The starting design was a 78-residue minibinder against a cupin domain-containing protein from an uncultured Shewanella species.

Target sequence, possibly a single domain: MNISISSLLLVFYFFFNSYAYAQSSEAKQQGIAVDVITQSDISWDGSPLPSYPTGQPEVTILKITIQPGVSLPIHEHPYINAGILTKGQLTVVREDNGKTLHLKAGDSITELVNIWHYGKNEGKTPAEIIVFYAGVKGKPVTILEKNQKHTSP

Starting binder: DLDALKKIVDDFLDEYEELYSSDPSKAELQDLIDRMKAFKQYLSDNYPNQDPEGKVIFGNGMFKLAHMILGLKSKKRA

All structures and outcomes were computed, with nothing measured at the bench.

The binder lay against the target with helices 1 and 3. Helix 1 followed target P140 to N147, where binder D14 and E17 formed salt bridges with target K146. Helix 3 ran from target L72 and P73, across T142, L144, T60 and L62, to E58, which held binder S74 and R77. Each mutant was compared with the parent sequence, meaning the best design up to that point.

## Mutant 1

Y16H, F63S and S74M altered a tyrosine grazing target P140, a ring resting on target L72 and P73, and a serine hydrogen-bonded to target E58 and the G138 backbone. The mutant ranked far worse and could not be placed reliably. Losing both the ring and the hydroxyl probably removed support at separate points along helix 3.

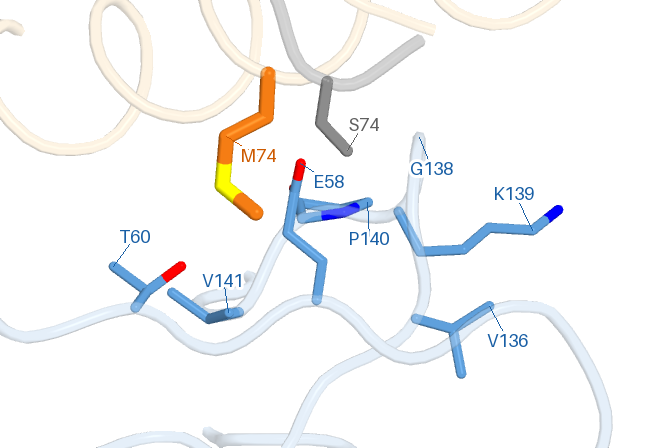
S74M near target E58, T60 and G138, with the old side chain gray, the new one orange and target residues blue. The close-ups each come from a single predicted structure, whose polar contacts are dashed; some don't hold up in repeat predictions, and the text doesn't count them.

## Mutant 2

L13Y replaced a leucine against target L144 and K146, while S74K changed the serine at target E58 and G138. The modelled interface deteriorated sharply. Y13 hydrogen-bonded to the target L144 backbone and K74 formed a salt bridge with target E58, but binder H67 lost target L144, and R77 and A78 lost K137. The larger side chains may have displaced helix 3 despite their new bonds.

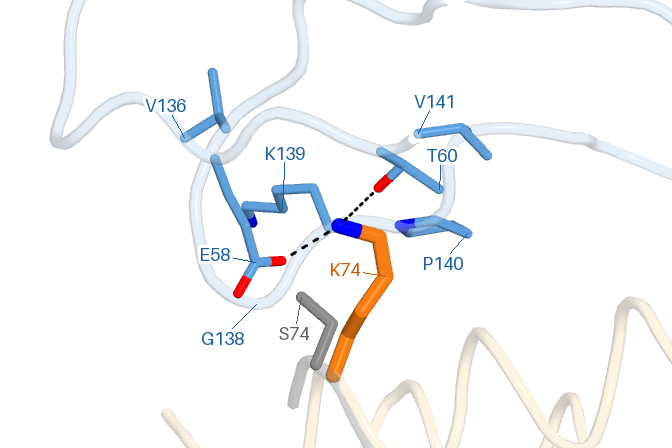
S74K among target E58, T60, G138, K139 and P140.

## Mutant 3

N60Q lengthened an amide lying on target P73, and L65A shortened a residue with no lasting target contact. This mutant outperformed in silico and became the parent sequence. Q60 hydrogen-bonded to the target S71 backbone and covered L72 as well as P73, while binder D10 gained contact with target K146. Glutamine's extra reach was the likelier cause, since A65 stayed off the interface, but neither substitution was tested alone.

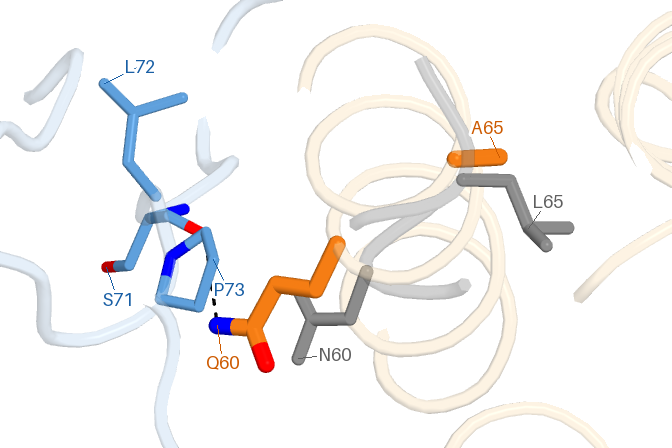
N60Q and L65A, shown with target S71, L72 and P73.

## Mutant 4

D14V removed the aspartate paired with target K146, and K75E reversed a charge at the fringe of target G138. The pair was predicted to diminish binding. V14 made no steady contact, and E75 remained peripheral. Although binder E17 paired with target K146, binder K6 left target N147 and D10 lost part of its hold on K146 and N147. This suggested that D14 helped seat helix 1.

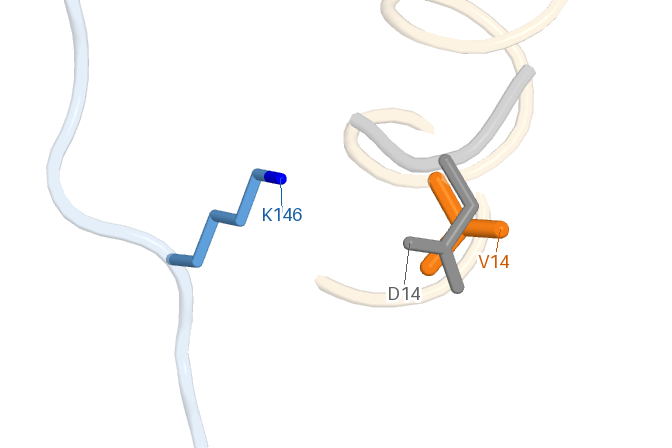
D14V beside target K146.

## Mutant 5

D14G, K64L and A78Y changed the partner of target K146, a lysine spanning target P73 and L144 to bond with the E145 backbone, and an alanine against target K137. The mutant underperformed badly in silico. L64 kept the packing but could not supply the hydrogen bond, G14 lost the salt bridge, and binder K6 and D10 loosened again. These polar losses apparently outweighed Y78's added contact with target G138.

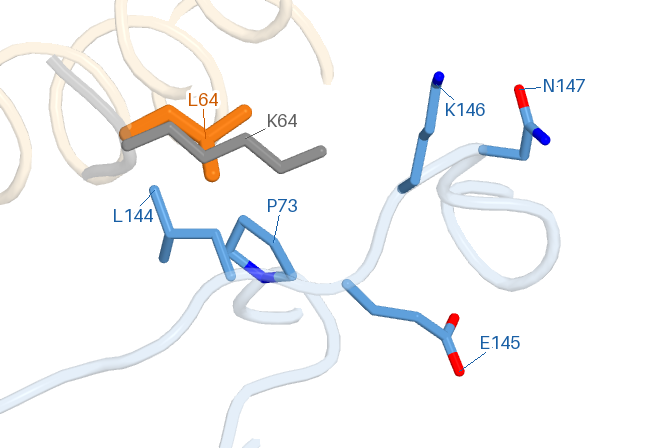
K64L near target P73, L144 and E145.

## Mutant 6

K6R and D10S altered two residues touching target N147, with D10 also contacting K146 and bonding to the N147 and Q148 backbone. K64E replaced the lysine at the target E145 backbone. The substitutions were predicted to destabilize the complex severely, and no dependable binding mode emerged. Serine may have been too short for D10's bonds, and glutamate cannot donate a hydrogen bond as lysine does.

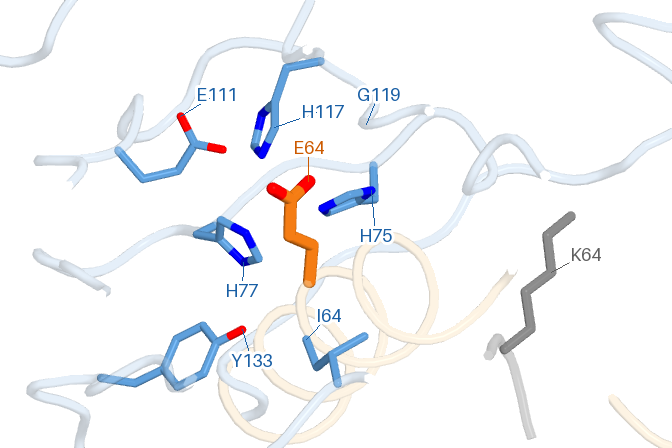
K64E laid onto the parent's pose, with target I64, H75, H77 and E111 among the residues drawn.

## Mutant 7

K6L and D10R changed the same pair at target N147, and S74Y replaced the serine bonded to target E58 and G138. The ranking fell steeply, with the binder's position left uncertain. Arginine could have been repelled by target K146, and tyrosine may have crowded the serine's site.

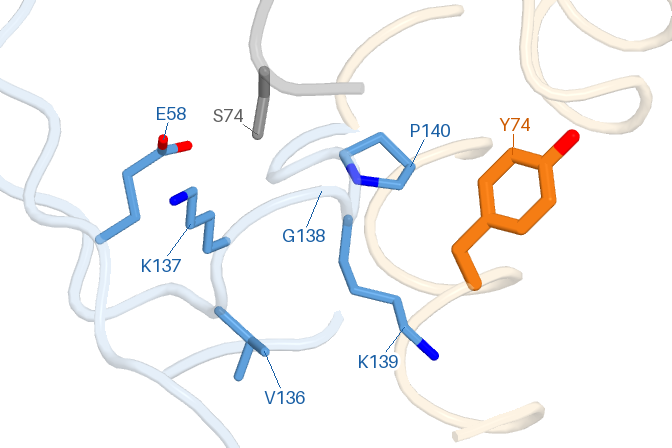
S74Y laid onto the parent's pose, near target E58, K137 and G138.

## Mutant 8

L13E, D14W and S74Q replaced the leucine along target L144 to K146, the aspartate at target K146, and the serine at target E58 and G138. A large loss of binding was predicted. E13 only brushed target E145, W14 lay against target H150, and binder K6 and D10 slipped. Q74 kept a bond to target E58 and added one to the K139 backbone, so the more visible damage lay in helix 1.

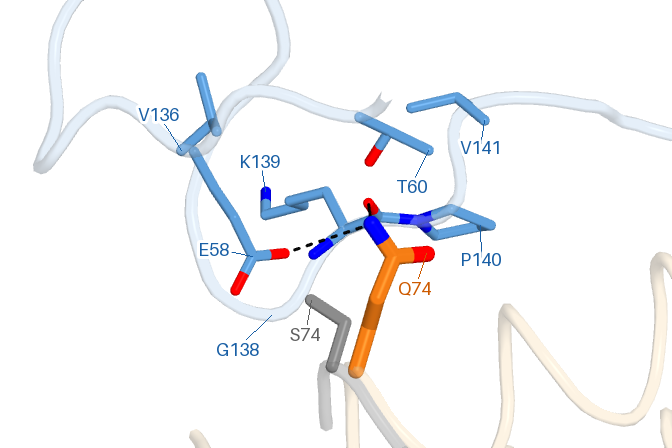
S74Q among target E58, G138 and K139.

## Mutant 9

K6L changed the lysine on target N147, and F63T replaced the ring covering target L72, P73, H75 and L144. The modelled interface deteriorated greatly. L6 still touched target N147, whereas T63 retained only P73. A new bond from binder K64 to target N147 did not compensate, and the likeliest explanation was that threonine left a largely hydrophobic patch uncovered.

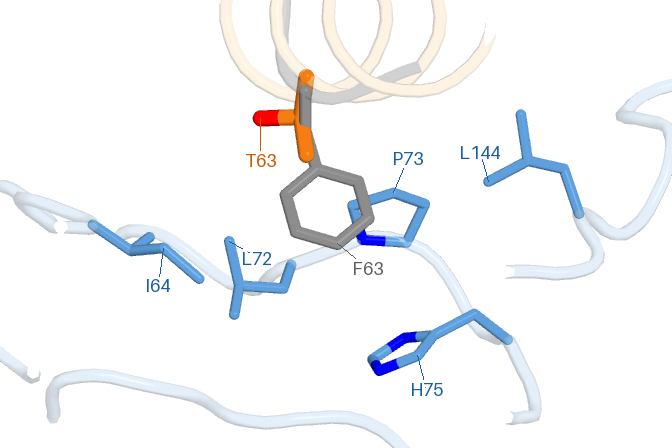
F63T with target L72, P73, H75 and L144.

## Mutant 10

V56N changed a valine skimming target G69 to S71, H67Q a histidine bonded to target T142 and lying on L144, and G71A a glycine without steady contact. Together they were predicted to boost binding, and the mutant became the parent sequence. N56 hydrogen-bonded to the target S71 backbone, binder Q67 preserved the histidine's contacts, and A71's methyl group met target P140. These modest additions plausibly tightened the fit, although their separate effects were unknown.

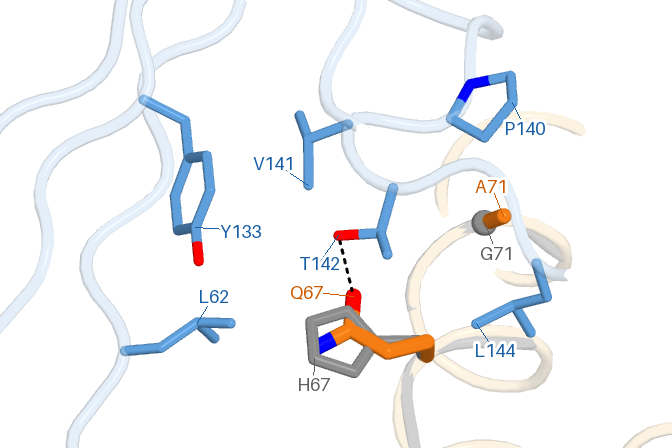
H67Q and G71A near target P140, T142 and L144.

## Mutant 11

Y16R, F63M and R77Q altered the tyrosine bordering target P140, the ring on target L72, P73 and H75, and the arginine paired with target E58. The mutant ranked far below the parent sequence and yielded no trustworthy arrangement. Flexible methionine may have been a poor stand-in for a flat ring, and neutral glutamine could not form the salt bridge.

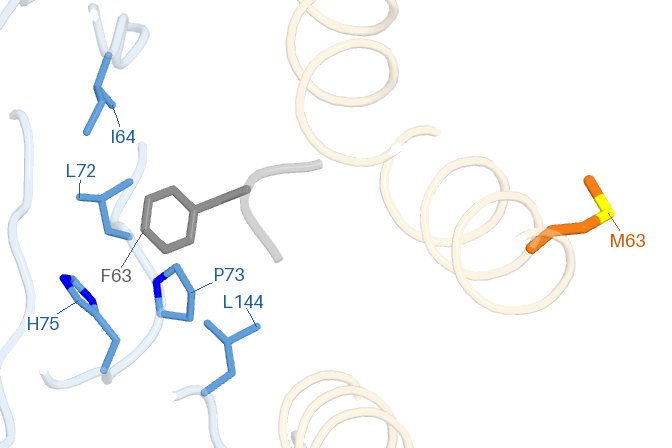
F63M laid onto the parent's pose, beside target L72, P73 and H75.

## Mutant 12

K6V, Y16D and L70A changed residues touching target N147, bordering P140, and resting on T60 and L62, respectively. Predicted binding dropped sharply, and the complex could not be modelled with confidence. Alanine probably left a gap over target L62, while aspartate at position 16 might have disturbed the binder's own packing.

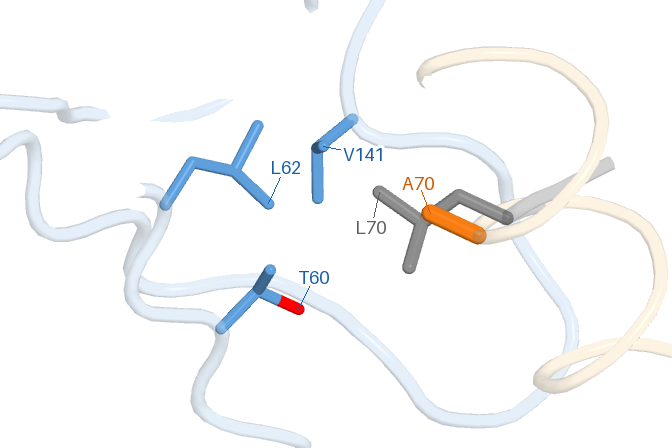
L70A opposite target T60, L62 and V141.

## Mutant 13

V9R replaced a valine at the edge of target N147, Q67L the glutamine bonded to target T142, and R77H the partner of target E58. The mutant fared far worse in silico, with no reliable placement. Leucine lacks a hydrogen-bonding side chain, and histidine is shorter than arginine and mostly uncharged, so helix 3 may have lost polar support at both sites.

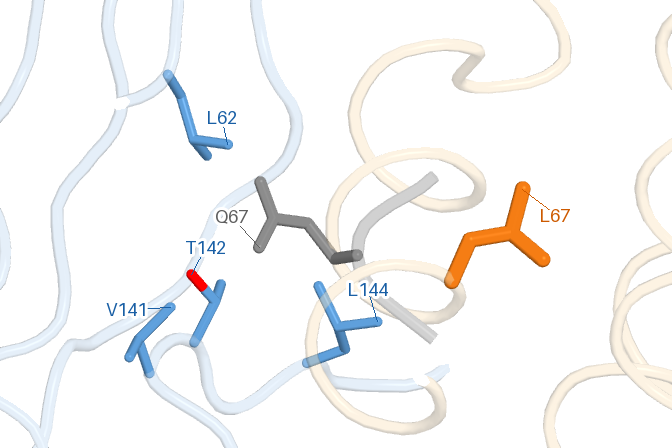
Q67L laid onto the parent's pose, near target L62, T142 and L144.

## Mutant 14

Q60K and F63N altered neighbors on target L72 and P73, of which Q60 also bonded to the target S71 backbone and F63 touched H75. Strong destabilization of the complex was predicted, and its geometry was unresolved. Small, polar asparagine probably could not replace the ring, and lysine's contribution could not be separated.

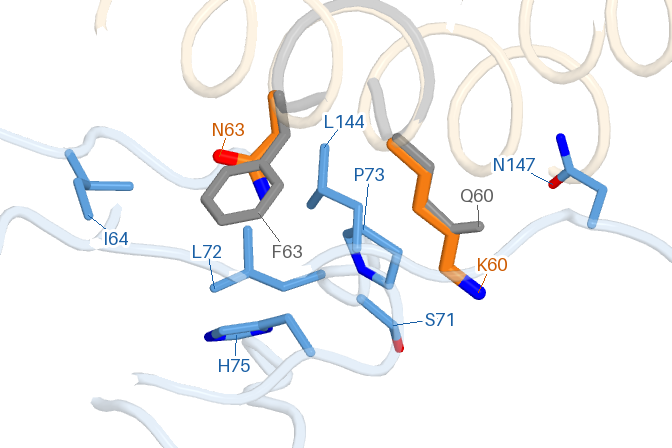
F63N and Q60K laid onto the parent's pose, around target S71, L72, P73 and H75.

## Mutant 15

Y20H, F63P and K64V replaced the tyrosine on target P140, the ring on target L72, P73 and H75, and the lysine bonded to the target E145 backbone. This combination ranked much worse and gave no credible docked structure. Besides removing the ring, proline probably distorted helix 3, and valine could not make the lysine's bond.

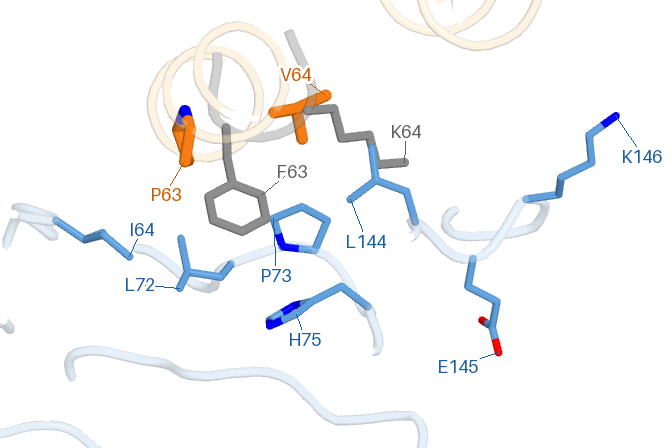
F63P and K64V near target L72, P73, L144 and E145.

## Mutant 16

E17N changed a glutamate that by then only skirted target L144, and K64G removed the side chain contacting target P73, L144 and E145. The modelled interface deteriorated. N17 had no steady partner, G64 scarcely reached target L144, and helix 2 residue Y47 lost target Q67. Binder Q60 and F63 gained packing on target S71 and L144, respectively, which may have cushioned the loss.

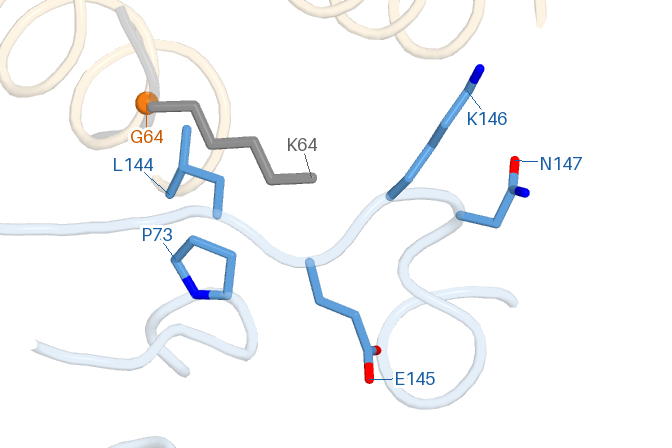
K64G beside target P73, L144 and E145.

## Mutant 17

Y16N and Y20F altered the tyrosines bordering and touching target P140, and K64Y replaced the lysine at target P73, L144 and E145. The mutant underperformed by a wide margin, and its placement was uncertain. As Y20F kept its ring, the cause more plausibly lay in losing the ring at position 16 or the lysine's hydrogen bond.

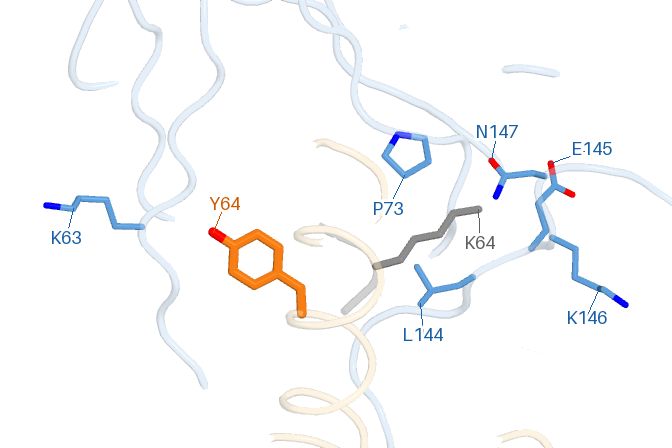
K64Y laid onto the parent's pose, near target P73, L144 and E145.

## The best design and the target's preferences

Mutant 10 was the best design, carrying V56N, N60Q, L65A, H67Q and G71A. It ranked far better than the start, and its interface was predicted with confidence.

Final binder: DLDALKKIVDDFLDEYEELYSSDPSKAELQDLIDRMKAFKQYLSDNYPNQDPEGKNIFGQGMFKAAQMILALKSKKRA

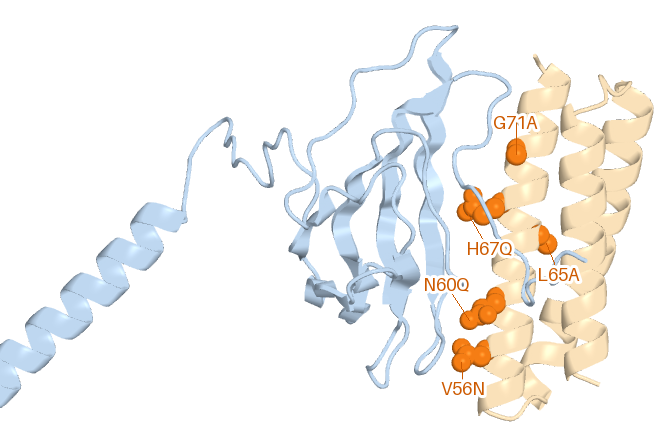
The whole final complex, with the target pale blue, the binder pale orange and side chains that differ from the start as orange spheres.

Because substitutions always came in groups, preferences at single positions were inferred. On helix 3, the predictions favored F63 and L70 over the target's hydrophobic surface, amides at 56 and 60 for the target S71 backbone, and a small methyl group at 71 against target P140. They also favored K64 for the target E145 backbone, a hydrogen-bonding residue at 67 for target T142, and small S74 with positively charged R77 at target E58. On helix 1, they favored acidic D10 and D14 facing target K146 and N147, L13 against target L144, and Y20 on target P140.

The changes to avoid were those that recurred in poorer mutants: replacing F63, K64 or Y16, enlarging S74, and removing the charge of D10, D14 or R77. The predictions rewarded small gains in reach and hydrogen bonding that left these residues in place.